Editing a nanobody against the response regulator MprA

The target is the response regulator MprA from the PVC group, possibly a single domain of it: MPRILIIDDDETIRNVFQRFLTGKGFDVSVAPDGRKGLRVLDDEQVDLVVTDIMMPETDGLEVVMAIRGKGTDIPVIAMSGGMHAMPMDFLPMAKKFGACKVLYKPIELEDLLAAVQEAL

The starting nanobody, numbered sequentially along its chain: QVQLQESGGGLVQAGGSLRLSCAASGRPVSSAIMGWYRQAPGKERELVATIFRSGTTGYADSVRGRFTIARDNAKNTVYLQMNSLNPEDTAVYYCNAIYYNFPLKRATSYWGQGTQVTVSS

All structures and outcomes here are computed rather than measured, each effect reflecting how a model rates the interface it predicts.

1. The first mutant is F52H/Y100M. In the starting binder, F52 of CDR2 rests against target L61, E62, M65 and F97, and Y100 of CDR3 against target M54, D59 and F90. The mutant outperforms the start in silico and becomes the current lead. H52 keeps the same neighbours and adds a hydrogen bond to target D59, while M100 retains target M54 and F90. Elsewhere, binder K105 gains salt bridges to target D9 and D52, although binder R53 and T56 each lose a hydrogen bond. The new polar contacts may explain the gain, but neither edit can be credited alone.

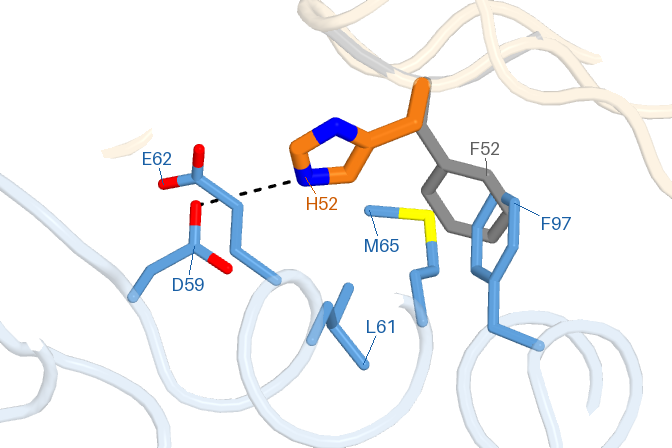
F52H beside target D59, L61, E62, M65 and F97, with the old side chain gray, the new one orange and target residues blue. These views use one predicted model apiece and draw its polar contacts as dashes; some don't hold up in repeat predictions, and the text doesn't count them.

2. G35L/K105Q alters a CDR1 glycine with no stable target contact and the lysine that pairs with target D9 and D52 and hydrogen-bonds to the M54 backbone. It scores far below the current lead. The model cannot place the binder reliably. Loss of the positive charge is a plausible cause, though leucine may also crowd the space around binder position 35.

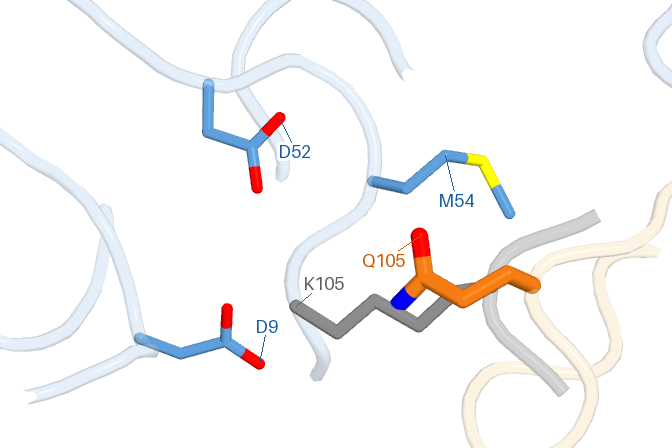
K105Q with target D9, D52 and M54.

3. In I33M/F102L, the isoleucine being replaced touches target M93, and the phenylalanine lies over target M54, M55 and P56. Predicted binding is essentially unchanged, and the edits are not kept. M33 reaches target L61, F90, M93 and F97, while L102 meets target M54, P56 and D59. A wider spread of contacts does not necessarily improve a design.

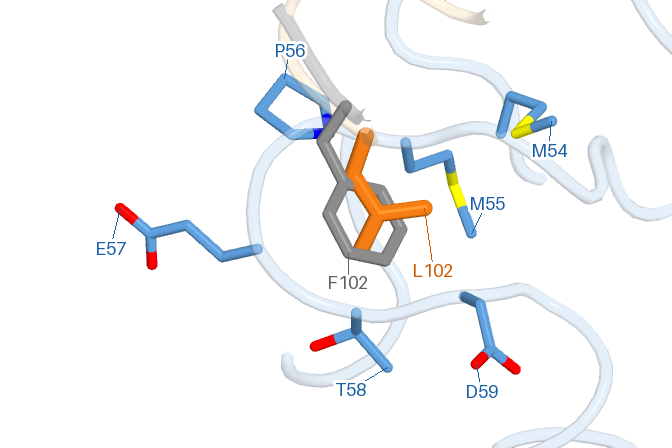
F102L along the target loop from M54 to D59.

4. F102W/K105R enlarges both the ring lying on target M54 to P56 and the cation paired with target D9 and D52. By the model, this mutant is much less likely to bind. No dependable pose emerges. Since charge is preserved, the difficulty probably lies in size or shape at one or both positions.

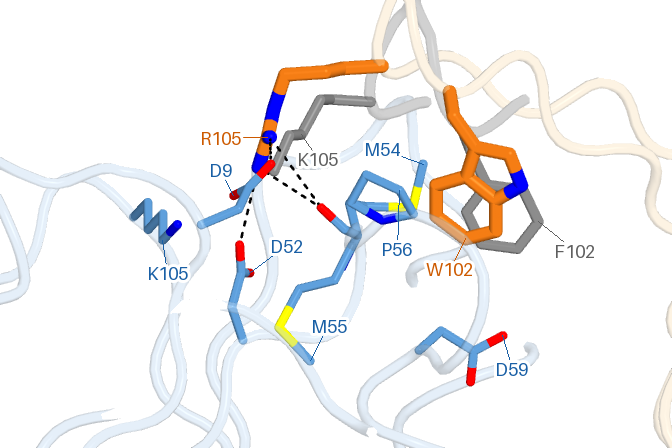
K105R and F102W near target D9, D52, M54, M55, P56 and D59.

5. R53K/I98V/F102G changes an arginine that pairs with target D59 and E62, an isoleucine on target M93, and the ring on target M54 to P56. The modelled interaction gets weaker. K53 keeps only the D59 salt bridge, V98 still meets M93, and G102 only grazes the target loop. Either loss of contact could contribute, but this mutant does not separate them.

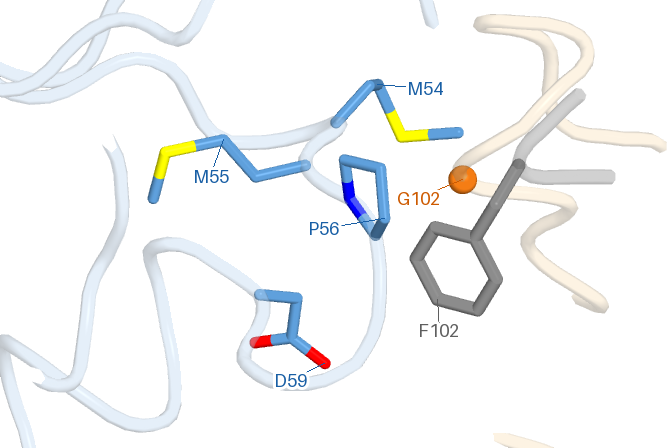
F102G with target M54, M55, P56 and D59.

6. Two arginines are replaced in R53S/R106N, the first paired with target D59 and E62 and the second resting on target H84. The mutant scores about level with the current lead, which stays in place. S53 merely brushes target E57, N106 meets target A85, and binder T56 regains its hydrogen bond to target E62. The salt bridges of binder R53 thus appear dispensable, or at least replaceable.

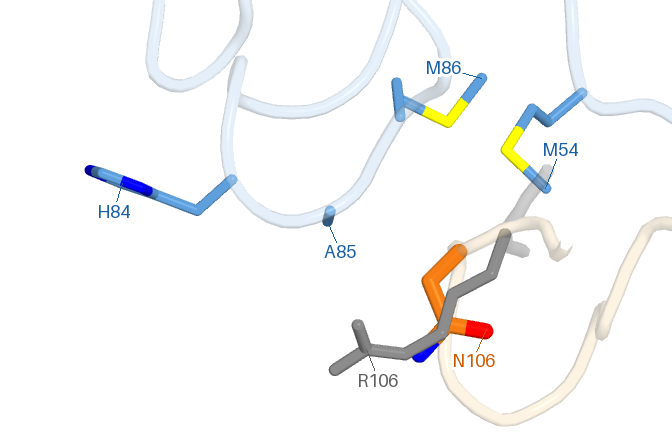
R106N beside target M54, H84, A85 and M86.

7. H52S/S109T replaces the histidine that bonds to target D59 and sits among L61, E62, M65 and F97, along with a serine on target P87. The result is a poorer predicted binder. S52 hydrogen-bonds to target E62 but no longer reaches the hydrophobic residues, and T109 has only a glancing contact with target D89. The likely lesson is that a hydrogen bond cannot stand in for the packing of a ring here.

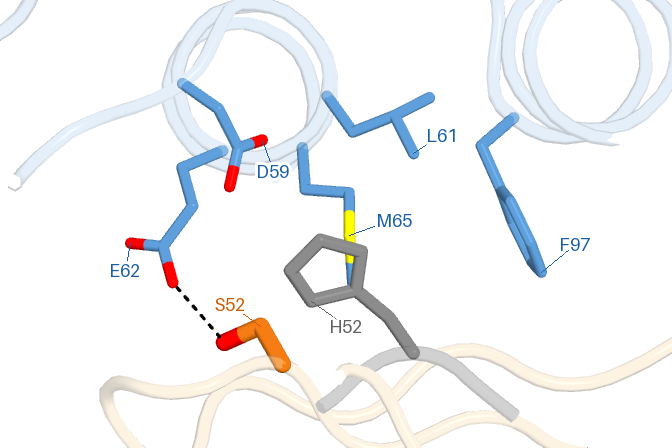
H52S with target D59, L61, E62, M65 and F97.

8. H52F/M100P/T108S edits the histidine bonded to target D59, the methionine on target M54 and F90, and a threonine with no lasting contact. It underperforms badly in silico, and its placement is uncertain. Proline is a reasonable suspect, since it could distort CDR3 and lacks methionine's reach, but phenylalanine also gives up the histidine's hydrogen bond.

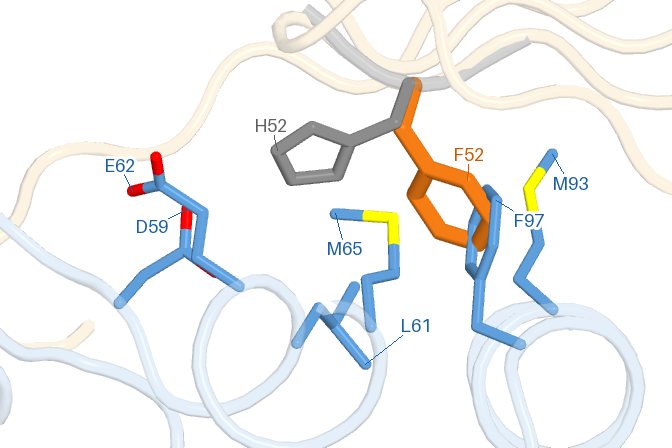
H52F among target D59, L61, E62, M65, M93 and F97.

9. F102K/R106S exchanges the ring on target M54 to P56 for lysine and the arginine on target H84 for serine. The mutant falls far below the current lead, and the model settles on no clear pose. A charge may be unwelcome beside this largely nonpolar stretch of the target, although there are no contacts to confirm it.

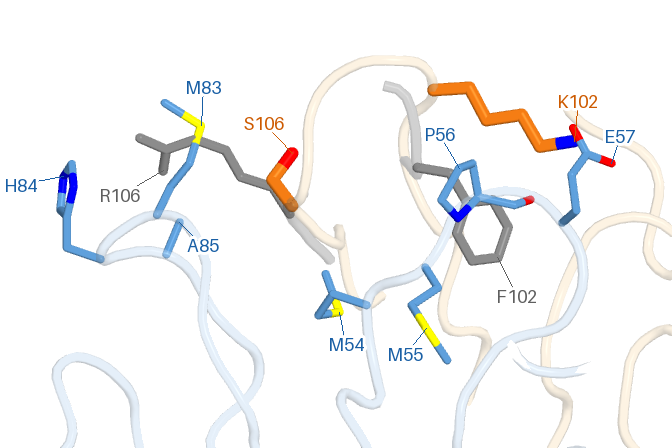
F102K and R106S with target M54 to E57 and M83 to A85.

10. T56M/I98D/M100L changes the binder residues that touch target M65, target M93, and target M54 and F90, respectively. This mutant is less likely to bind, by the model. Its pose is unresolved, so any explanation is tentative, but burying aspartate against a methionine would be expected to carry a desolvation cost.

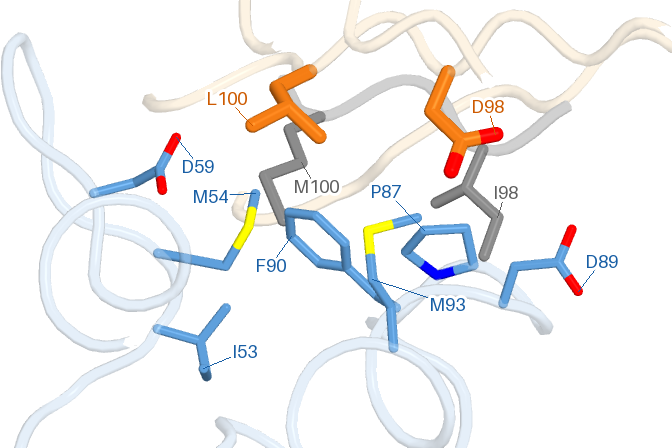
M100L and I98D near target I53, M54, D59, D89, F90 and M93.

11. R53K/I98V/T108S alters the arginine paired with target D59 and E62, the isoleucine on target M93, and a threonine without a steady partner. It scores above the current lead, and all three edits are carried forward. K53 pairs with D59, V98 meets target F90, binder M100 adds target D59, and S108 remains free. Binder K105 also comes near the target's own K105, a potential repulsion, so the contacts do not clearly explain the gain. Unlike mutant 5, this one keeps binder F102 and carries T108S, and either difference could matter.

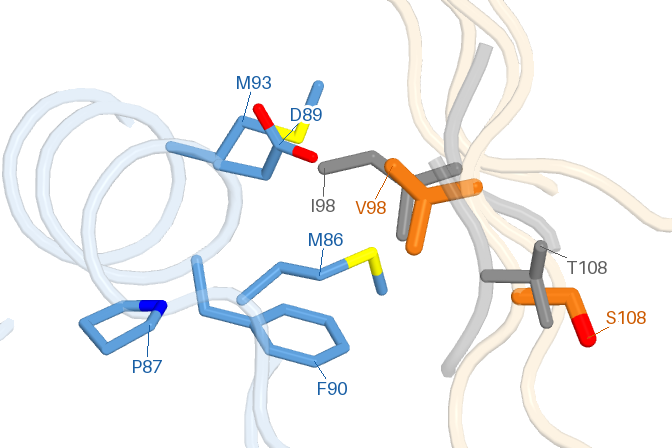
I98V and T108S with target M86, P87, D89, F90 and M93.

12. A107W/S108M enlarges an alanine on target F90 and a serine that makes no stable contact. The modelled interaction weakens. W107 spreads over target I53, M54, M86, P87 and F90, and M108 finds no partner, while binder K105 loses its salt bridge to target D52. The bulky ring may gain its packing at the expense of the lysine's position.

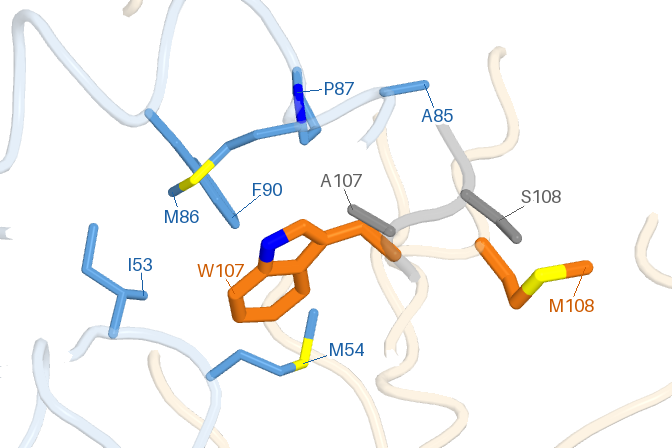
A107W and S108M near target I53, M54, A85, M86, P87 and F90.

13. T56G/F102G removes two side chains, one lying on target M65 and F97 and the other on target M54 to P56. The mutant is a better predicted binder and becomes the current lead. Both glycines only skim their former partners, while binder L47 gains target K96 and the close approach between the two K105 residues disappears. Less bulk or a freer backbone may let the binder settle better. Because F102G was also part of mutant 5, its effect may depend on the accompanying edits.

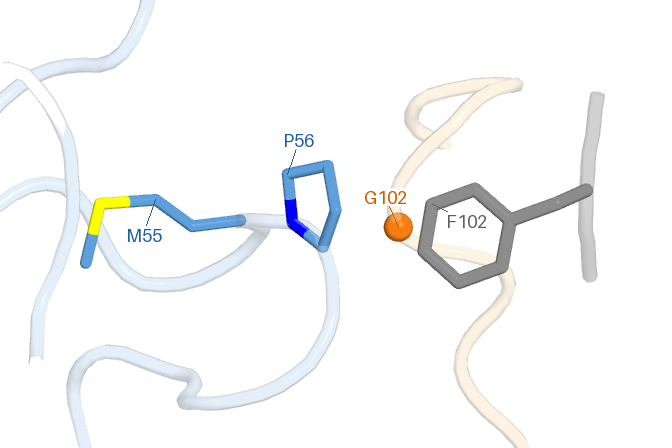
F102G beside target M55 and P56.

14. H52F/K105D replaces the histidine bonded to target D59 and the lysine engaged with target D9, D52 and M54. Predicted binding drops sharply, and no trustworthy pose is found. An aspartate facing two target aspartates should be repelled, which probably compounds the loss of the histidine's hydrogen bond.

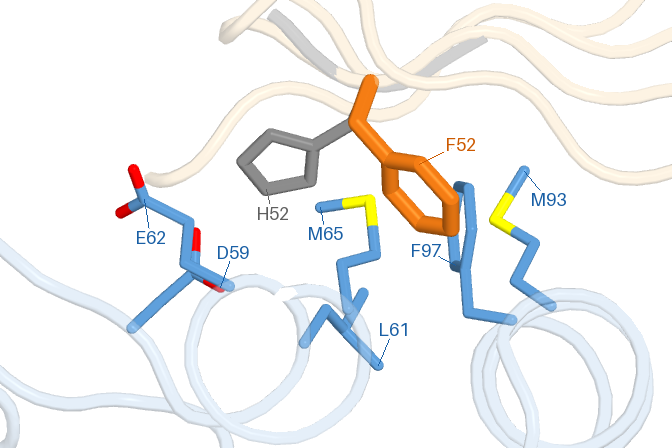
H52F with target D59, L61, E62, M65, M93 and F97.

15. T57V/G58P/G102D edits three residues in light contact with the target: T57 with F97, G58 with K96 and F97, and G102 with M54 to P56. It scores far below the current lead. P58 presses against target K96 and F97, and binder K53 gains a salt bridge to target E62, but V57 and D102 have no steady partners. These contacts do not explain so large a fall; backbone strain from proline or an added acid near an acidic surface might.

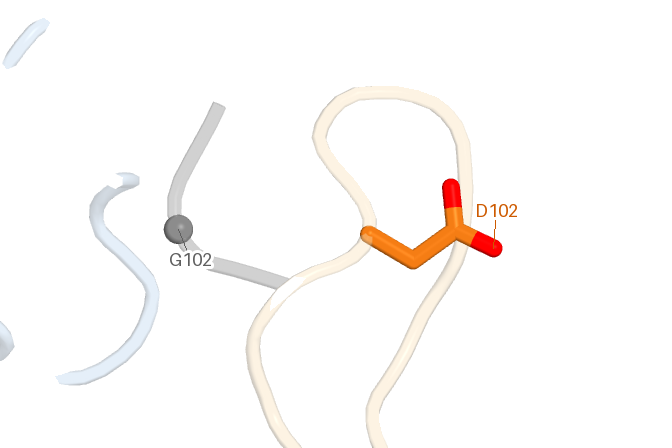
G102D, with no target residue close enough to be drawn.

16. G56L/M100Y enlarges the glycine near target M65 and F97 and restores tyrosine where methionine contacts target I53, M54, D59 and F90. The mutant is a much poorer predicted binder, with no reliable placement. Both edits add bulk where earlier gains had removed it, suggesting crowding, although the starting design did accommodate Y100.

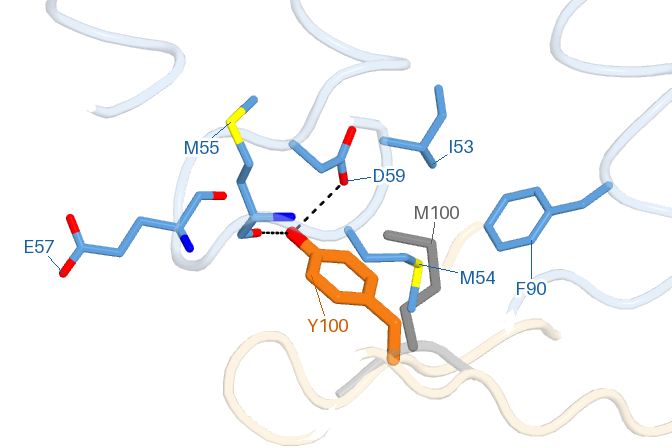
M100Y among target I53, M54, M55, E57, D59 and F90.

17. V98T/S109R changes a valine on target F90 and M93 and a serine that now has no stable contact. It underperforms the current lead in silico. R109 forms a salt bridge with target D89, while T98 keeps only M93. The new ion pair may be worth less than a fully nonpolar side chain against this hydrophobic patch.

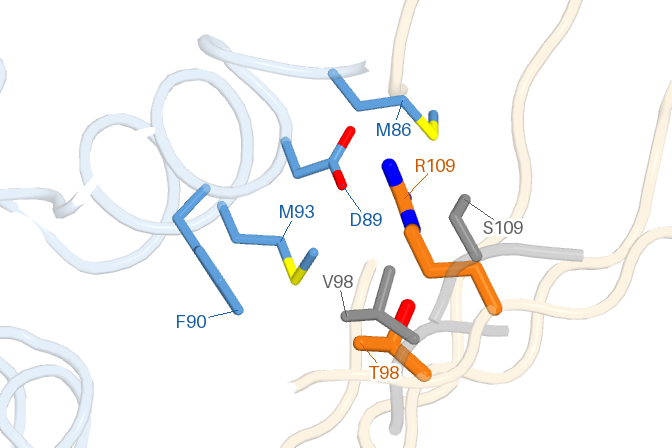
V98T and S109R with target M86, D89, F90 and M93.

18. G58Y/K105R replaces a glycine that brushes target K96 and F97 and the lysine held by target D9, D52 and M54. The modelled interaction becomes much weaker. The pose shifts, with Y58 taking over target P92, M93 and K96 from binder L47, and R105 retaining only target D9. The tyrosine may displace the binder, or arginine may fit the lysine's site poorly.

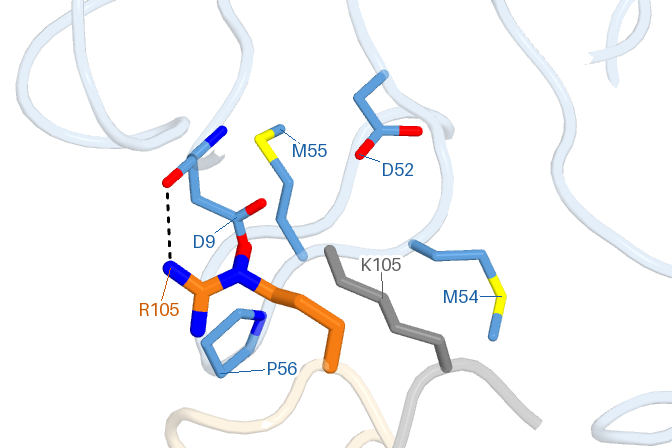
K105R with target D9, D52, M54, M55 and P56.

The best design overall is mutant 13: QVQLQESGGGLVQAGGSLRLSCAASGRPVSSAIMGWYRQAPGKERELVATIHKSGGTGYADSVRGRFTIARDNAKNTVYLQMNSLNPEDTAVYYCNAVYMNGPLKRASSYWGQGTQVTVSS

It carries F52H/R53K/T56G/I98V/Y100M/F102G/T108S and scores far above the start, though its predicted interface is only moderately confident.

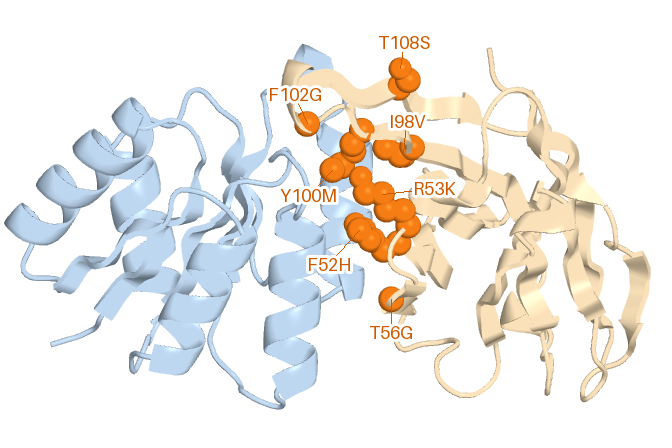
The final complex, with the target pale blue, the binder pale orange and side chains that differ from the start as orange spheres.

The predictions favor a binder that covers the target's methionine- and phenylalanine-rich surface while pairing with the nearby aspartates. Lysine suits binder position 105, where it reaches target D9, D52 and the M54 backbone. Every mutant that replaces it, even with arginine, fares far worse, although each also carries another edit. Histidine suits binder position 52, combining a hydrogen bond to target D59 with packing against L61, E62, M65 and F97.

Around these, the predictions favor nonpolar side chains of modest size. Binder V98, M100 and A107 surround target F90, binder I33 and L47 meet target M93, and binder T50 adds a contact with target F97. Glycine serves at binder positions 56 and 102 when introduced together. The changes to avoid, all judged from combined edits, are polar residues at binder position 98, charges at 102, and proline or large rings at 58 and 100, as well as tryptophan at 107. Extra contacts alone are a poor guide to predicted binding, particularly when they come at the cost of a salt bridge from binder K105.